# Editing a nanobody against steroid delta-isomerase

The target is steroid delta-isomerase from Propionibacteriales.

Target sequence: MPTRDQVEATVRQYVDAVGRQDLDATVALFAELARQEDPVGTPPNVGREAIRAFFTRANGVPFTTTLTGPLLVTGDHAAVHFTIEVDTGRAEPMVVRVIDLIRVDEDGLIADLRAVVDAG

Starting nanobody, numbered sequentially along the chain: QVQLVESGGGLVQAGGSLKVSCAASGRTSRVYIMAWFRQAPGKEREFVSGITLFGNTDYADSVKGRFTISRDNTKNTVSLQMDSLKPEDTAVYYCAAGERYTAVGPDEGDYAYWGQGTQVTVSS

The predicted pose of the binder on its target:
């Protein structure tokens, strides 16, 4: 069972690495056989190779992330709310609101991630 | 509220390449998915390729490895680079766009907006 501090640290590192578009740092936070359903209702990415491919594509679009609510932790699960602002070159950015439900394993790595995404 | 205008269609010999583009205008801030469909004479319209706001793509099996979809969110455009074209690729190509945040795919109900189409003809 990871500690609360380990869960919180992993999740904060994840949102930060994603927002910096740091591919290697982002992928390194996932367990080798992690399951990422992003968004929920789509085929999951299983394993680091599939997850790397997902973030390689996503990082081709300029964006920033901002934490927008409390980070909630129960046991080895966390829920984190953040926004993604996509730079379109227009005055009004595209804003995507995300809640990730994340399970962290005993090694402090993300084992399961499910993204609930709402565009408005 | 969203208008889609395709361009770039034409006549090309088999084995050749062609790029079609689609420009979205109007209230585009909620356009999360964009896709290409095509319809050959006497056939039902079929999914070709789609791309999400964040660059996740899907392709019909018949075009994988030959077609590449790309999206420019600054210009609100989606493009389809079509290489190694075959006579079977001859069709009217339609741009489609949707506001639902979901995977791109063949369900036409996910796409609220449609262009008028551009003709692609591949001669043998």
């Amino acid at each position: 069972m990871p500690t609360r501090d380990q869960v919180e640290a992993t999740v904060r590192q994840y949102v930060d690495a994603v927002g910096r578009q740091d591919l290697d740092a982002t992928v390194a936070l996932f367990a080798e056989l992690a399951r990422q359903e992003d968004p929920v209702g789509t085929p999951p990415n299983v394993g680091r190779e599939a997850i790397r491919a997902f973030f390689t594509r996503a990082n081709g679009v300029p964006f920033t992330t901002t934490l927008t609510g409390p980070l909630l932790v129960t046991g080895d699960h966390a829920a984190v709310h953040f926004t993604i602002e996509v730079d379109t070159g227009r005055a009004e950015p595209m804003v995507v609101r995300v809640i990730d439900l994340i399970r962290v394993d005993e090694d402090g790595l993300i084992a399961d991630l499910r993204a609930v995404v709402d565009a408005g | 509220q969203v208008q889609l205008v395709e361009s770039g269609g034409g006549l090309v010999q088999a084995g050749g390449s062609l790029k079609v583009s689609c420009a979205a205008s109007g209230r585009t801030s909620r356009v999360y998915i964009m896709a290409w469909f095509r319809q050959a004479p006497g056939k039902e319209r079929e999914f070709v390729s789609g791309i999400t706001l964040f660059g996740n793509t899907d392709y019909a099996d018949s075009v994988k490895g030959r077609f590449t979809i790309s999206r420019d969110n600054t210009k609100n455009t989606v493009s389809l680079q079509m290489d190694s074209l075959k006579p079977e690729d001859t069709a009217v190509y339609y741009c489609a766009a949707g506001e639902r945040y979901t995977a791109v795919g063949p369900d036409e109900g996910d796409y609220a907006y449609w262009g008028q189409g551009t003709q692609v003809t591949v001669s043998s």

All structures and binding outcomes here come from computation, not from laboratory measurement.

## Trial 1

Problem: The starting nanobody is the template, meaning the best design so far. What do p.Leu53Phe, p.Phe54Tyr and p.Asn56Phe do in its CDR2 loop?

Solution: The variant underperforms in silico. The edits crowd the loop with aromatic rings, but neither design docks reliably, so contacts cannot explain the loss.

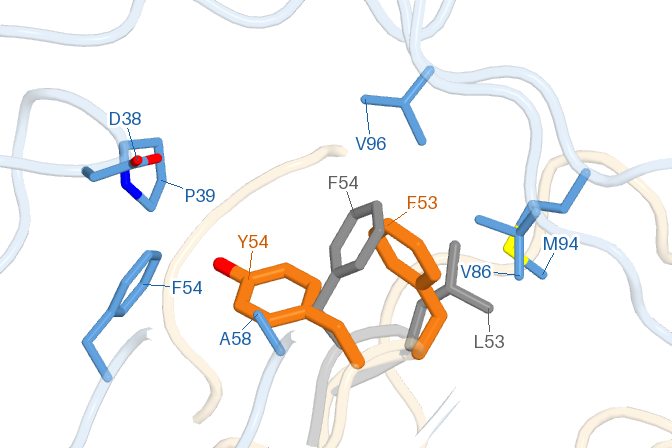
Binder edits p.Leu53Phe and p.Phe54Tyr are shown with target Phe54, Val86, Met94 and Val96, with old side chains gray, new ones orange and target residues blue. The close-ups each come from a single predicted structure, whose polar contacts are dashed; the text counts only contacts that most of the models share.

## Trial 2

Problem: What follows from p.Thr28Asp in CDR1 with p.Asn56Thr in CDR2?

Solution: The predicted effect is neutral, and the template stays. Binder Asp28 finds no lasting partner, while Thr56 only grazes target Phe54 and Arg57.

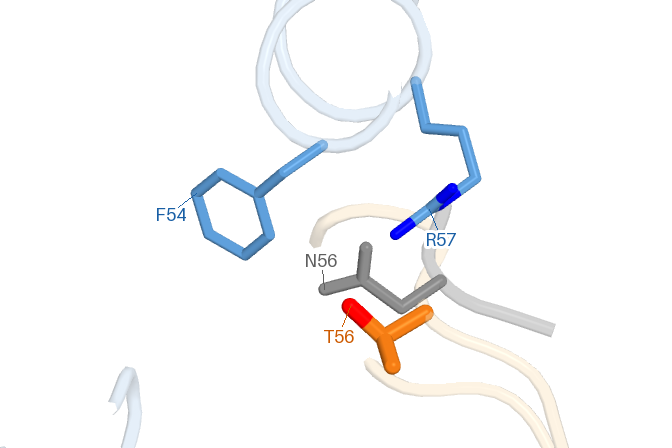
Binder edit p.Asn56Thr is shown with target Phe54 and Arg57.

## Trial 3

Problem: How does p.Asn56Thr fare alone?

Solution: It matches the template in silico and is not kept. Exchanging one small polar side chain for another leaves the binding position uncertain.

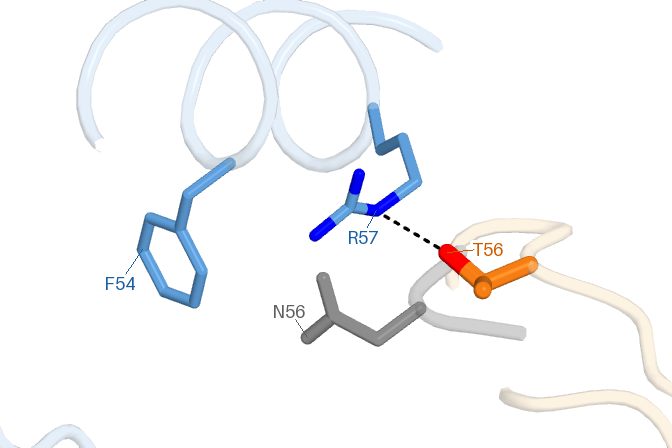
The lone binder edit p.Asn56Thr appears with target Phe54 and Arg57.

## Trial 4

Problem: What happens with p.Ser29Tyr in CDR1 and p.Phe54Ile in CDR2?

Solution: The predicted effect is negative. One loop gains a ring and the other loses one, but without a trustworthy complex the cause is unclear.

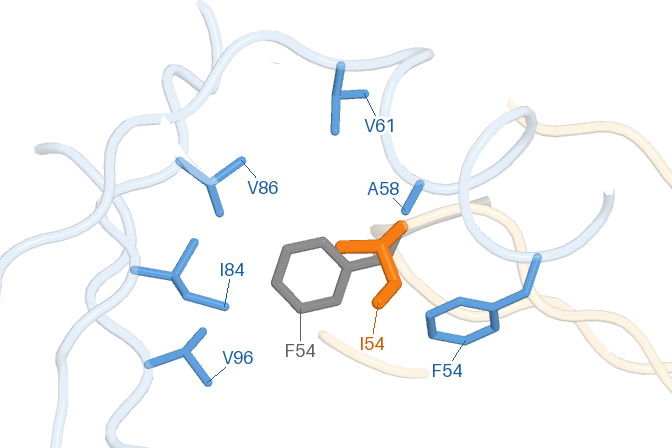
Binder edit p.Phe54Ile is shown with target Ile84, Val86 and Val96.

## Trial 5

Problem: How do p.Tyr32Gly, p.Leu53Ile and p.Thr102Ile, one in each CDR, compare with the template?

Solution: The prediction is essentially unchanged, so the template stands. Docking remains uncertain, and the tie says little about these positions.

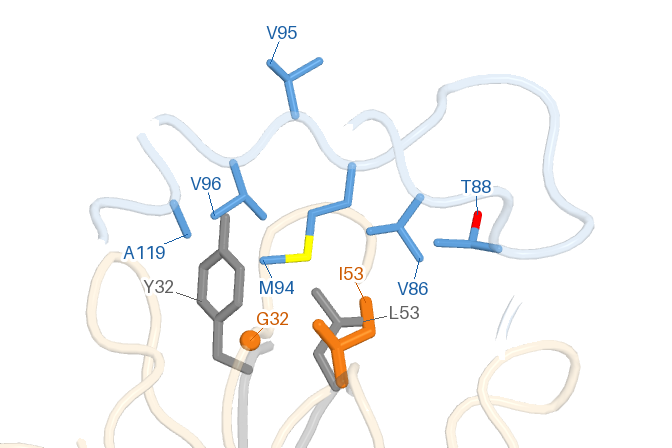
Binder edits p.Tyr32Gly and p.Leu53Ile appear with target Val86, Met94 and Val96.

## Trial 6

Problem: What comes of p.Ser29Ile in CDR1 with p.Leu53Arg in CDR2?

Solution: This pair underperforms in silico. It removes a hydroxyl and adds a positive charge, but again there are no dependable contacts to interpret.

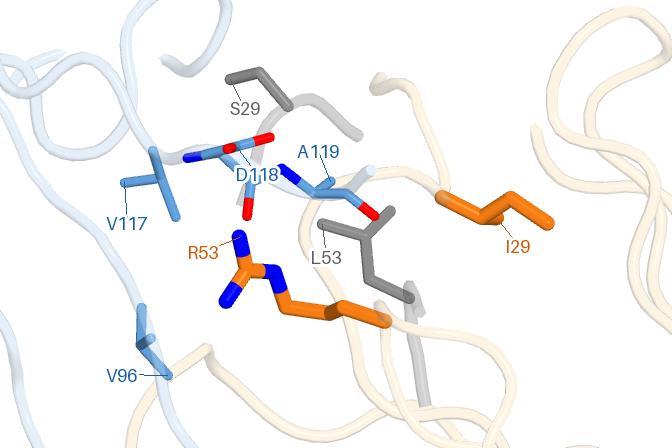
Binder edits p.Ser29Ile and p.Leu53Arg are shown with target Val96, Val117 and Ala119, the old binder laid onto the new pose.

## Trial 7

Problem: What do p.Leu53Val and p.Phe54Leu in CDR2 do alongside p.Val104Ile in CDR3?

Solution: The predicted effect is strongly positive, and this variant becomes the template. A well-defined complex emerges. Binder Val53 rests against target Val86 and Met94, while Leu54 meets target Ile84, Val86 and Val96. Binder Ile104 has no consistent contact.

These target residues form a hydrophobic patch on the strands, and burying it under compact, nonpolar side chains plausibly anchors CDR2. Shape may matter too, since the earlier variants with Ile53 or Ile54 do not dock reliably. No edit is isolated, so the credit belongs to the set.

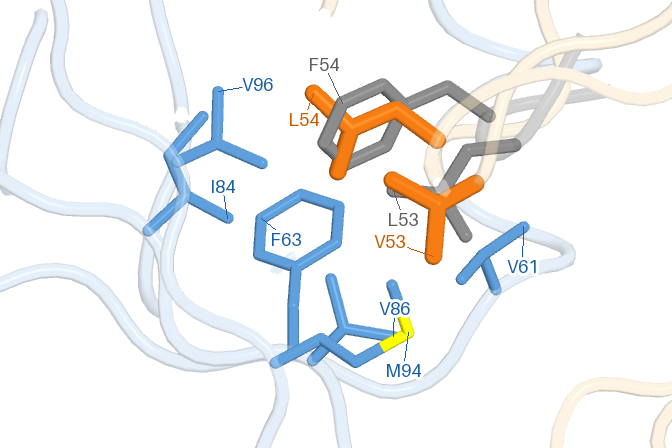
Binder edits p.Leu53Val and p.Phe54Leu are shown with target Ile84, Val86, Met94 and Val96.

## Trial 8

Problem: What does p.Thr28Asp do in CDR1 of this template?

Solution: Its predicted effect is neutral, and it is dropped. Binder Thr28 brushes target Arg90 and Met94, whereas Asp28 forms a salt bridge with Arg90. The attraction to this loop residue may merely repay the cost of stripping water from both charges.

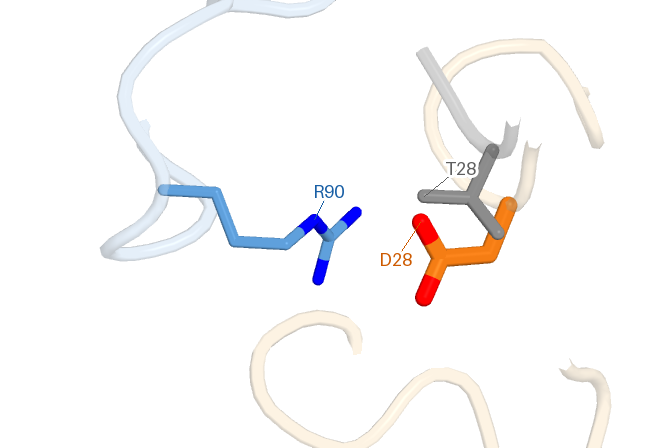
Binder edit p.Thr28Asp is shown with target Arg90.

## Trial 9

Problem: How does the template respond to p.Tyr32His in CDR1 and p.Glu99Tyr in CDR3?

Solution: The variant underperforms by a wide margin in silico, and its docking becomes uncertain. In the template, binder Tyr32 lies against target Met94, Val96, Ala119 and Gly120 and hydrogen-bonds to the Val95 backbone. Binder Glu99 only skims target Ala119. The shorter, more polar histidine may be a poor substitute, though the new ring at 99 could also interfere.

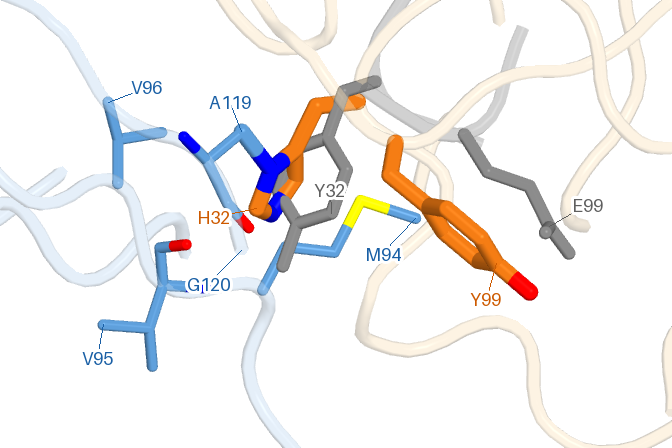
Binder edits p.Tyr32His and p.Glu99Tyr appear with target Met94, Val95, Val96 and Ala119.

## Trial 10

Problem: What is the effect of p.Val31Met in CDR1 with p.Tyr101Trp in CDR3?

Solution: The predicted effect is negative. Binder Met31 grazes target Met94 as valine does, and Trp101 covers target Val96, Val117 and Ala119 as tyrosine does. Meanwhile, binder Tyr32 loses its packing on target Val96 and gains a hydrogen bond to the Ala119 backbone. The extra bulk may displace this neighbor without finding new partners.

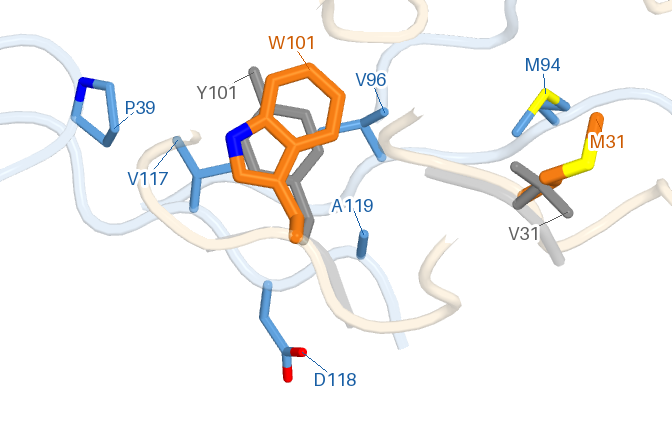
Binder edits p.Val31Met and p.Tyr101Trp are shown with target Met94, Val96, Val117 and Ala119.

## Trial 11

Problem: What do p.Val53His and p.Thr57Tyr do in CDR2?

Solution: In silico, they underperform severely, and no reliable complex remains. Binder Val53 sits against target Val86 and Met94, a greasy site that probably suits a polar ring poorly. Binder Thr57 only brushes target Arg57, but its bulkier replacement may share the blame.

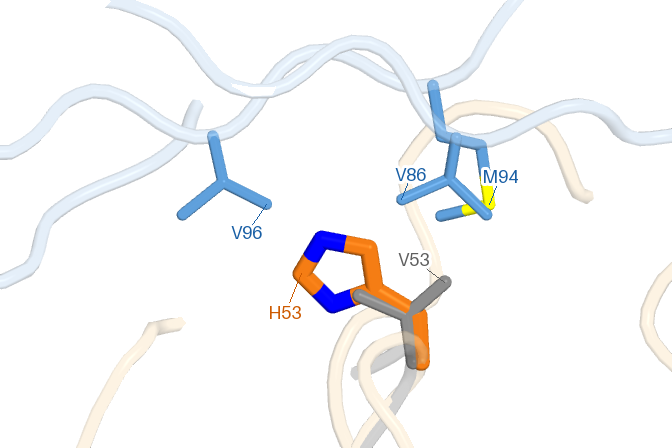
Binder edit p.Val53His is shown with target Val86, Met94 and Val96, the variant laid onto the earlier design's pose.

## Trial 12

Problem: How do p.Arg30Ser, p.Val31Phe and p.Tyr32His fare together in CDR1?

Solution: The trio underperforms in silico. Binder Ser30 trades a glancing contact with target Met94 for packing on Thr88, and Phe31 still only grazes Met94. Binder His32 keeps target Met94 and Ala119 but loses Val96, Gly120 and the Val95 hydrogen bond. Binder Leu54 also leaves target Val96.

The backbones of binder Arg27 and Thr28 now hydrogen-bond to target Arg90, and framework Asn73 meets target Thr88. These gains along a loop apparently cannot offset the losses on the strands.

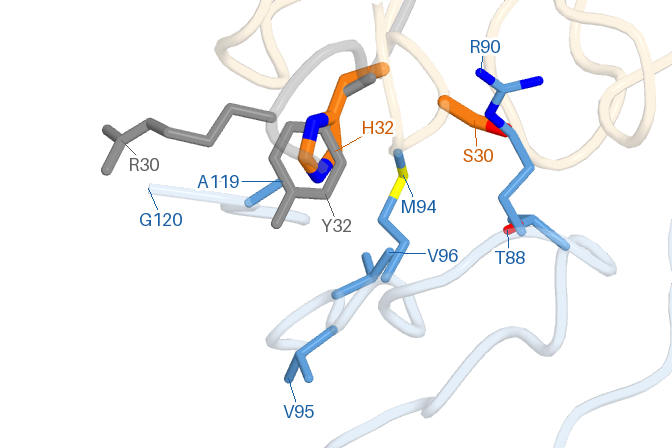
Binder edits p.Arg30Ser and p.Tyr32His appear with target Thr88, Met94, Val95 and Val96.

## Trial 13

Problem: What does p.Asp58Asn do in CDR2?

Solution: The variant outperforms in silico and becomes the template. Neither residue holds a lasting target contact in this comparison. Elsewhere, binder Arg30 and Tyr32 gain hydrogen bonds to the backbone of target Gly120, and binder Ala103 settles against target Gly41. Removing a negative charge may let the binder seat differently, but the contacts do not show how.

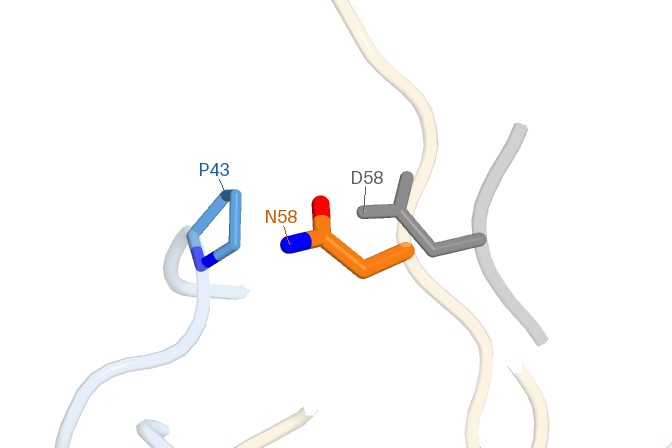
Binder edit p.Asp58Asn is shown with target Pro43.

## Trial 14

Problem: What follows from p.Gly55Trp with p.Asn56Thr in CDR2?

Solution: The predicted effect is positive, and both edits enter the template. Binder Gly55 scarcely reaches target Arg57 and Val61, whereas Trp55 packs against both and hydrogen-bonds to Arg57 through its backbone. Binder Thr56 gives up asparagine's packing on target Phe54 for light contacts with Asp38, Pro39, Thr42 and Phe54.

A broad indole ring suits valine and arginine's long side chain, which may explain the gain. However, neither edit is tested alone on this template.

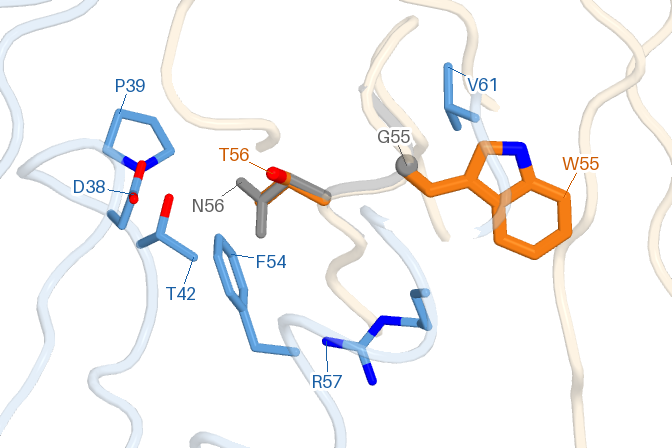
Binder edits p.Gly55Trp and p.Asn56Thr are shown with target Phe54, Arg57 and Val61.

## Trial 15

Problem: How does p.Arg30Lys in CDR1 compare?

Solution: It ties with the template in silico and is not adopted. Binder Lys30 keeps the charge but loses the hydrogen bond to the target Gly120 backbone, only brushing Met94. Binder Tyr101 gains packing on target Pro39, while Val53 loses target Val86. These shifts may cancel, and the hydrogen bond appears dispensable.

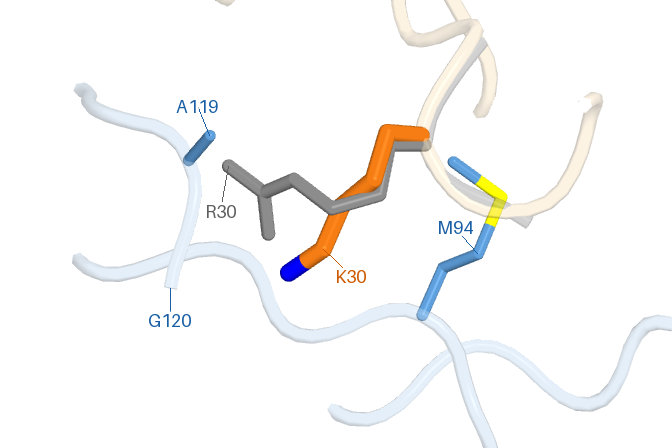
Binder edit p.Arg30Lys appears with target Met94 and Gly120.

## Trial 16

Problem: What do p.Ser29Asp, p.Trp55Ile and p.Tyr101His, one in each CDR, do together?

Solution: The predicted effect is negative, so the template stays. Binder Asp29 adds only a faint contact with target Arg90 to serine's with Met94. Binder Ile55 still packs on target Arg57 and Val61 but lacks the backbone hydrogen bond. Binder His101 keeps target Val96 and Val117 while losing Asp118 and Ala119. A new salt bridge from binder Arg100 to target Asp118 apparently cannot compensate for the smaller side chains.

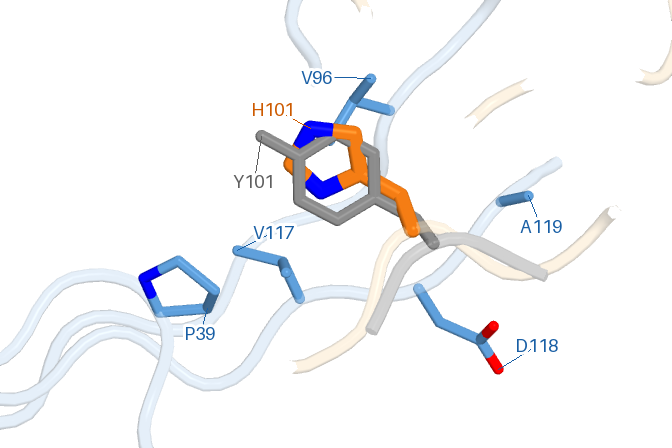
Binder edit p.Tyr101His is shown with target Val96, Val117, Asp118 and Ala119.

## What this target wants

The best design comes from trial 14 and far outperforms the starting nanobody in silico. It carries p.Leu53Val, p.Phe54Leu, p.Gly55Trp, p.Asn56Thr, p.Asp58Asn and p.Val104Ile.

Final sequence: QVQLVESGGGLVQAGGSLKVSCAASGRTSRVYIMAWFRQAPGKEREFVSGITVLWTTNYADSVKGRFTISRDNTKNTVSLQMDSLKPEDTAVYYCAAGERYTAIGPDEGDYAYWGQGTQVTVSS

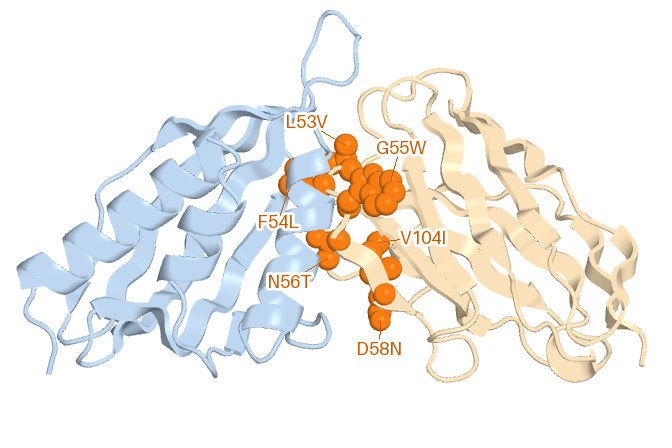
The whole final complex is shown with the target pale blue, the binder pale orange and side chains that differ from the start as orange spheres.

The predictions favor covering the target's hydrophobic strands. Compact, nonpolar binder Val53 and Leu54 together meet target Phe63, Ile84, Val86, Met94 and Val96. Binder Tyr32 spans target Met94 to Val96 and Ala119, and hydrogen-bonds to the Val95 backbone. Binder Tyr101 covers target Val96 and Val117 to Ala119.

Beside this patch, they favor a broad ring at binder 55, against target Arg57 and Val61. They also prefer uncharged asparagine to aspartate at binder 58, which rests on target Pro43 in the final model.

The predictions discourage histidine at binder 32, rings or arginine at 53, and histidine or tryptophan at 101, although each is tested only alongside other edits. New salt bridges accompany no predicted gain here, so preserve the hydrophobic packing before adding charge.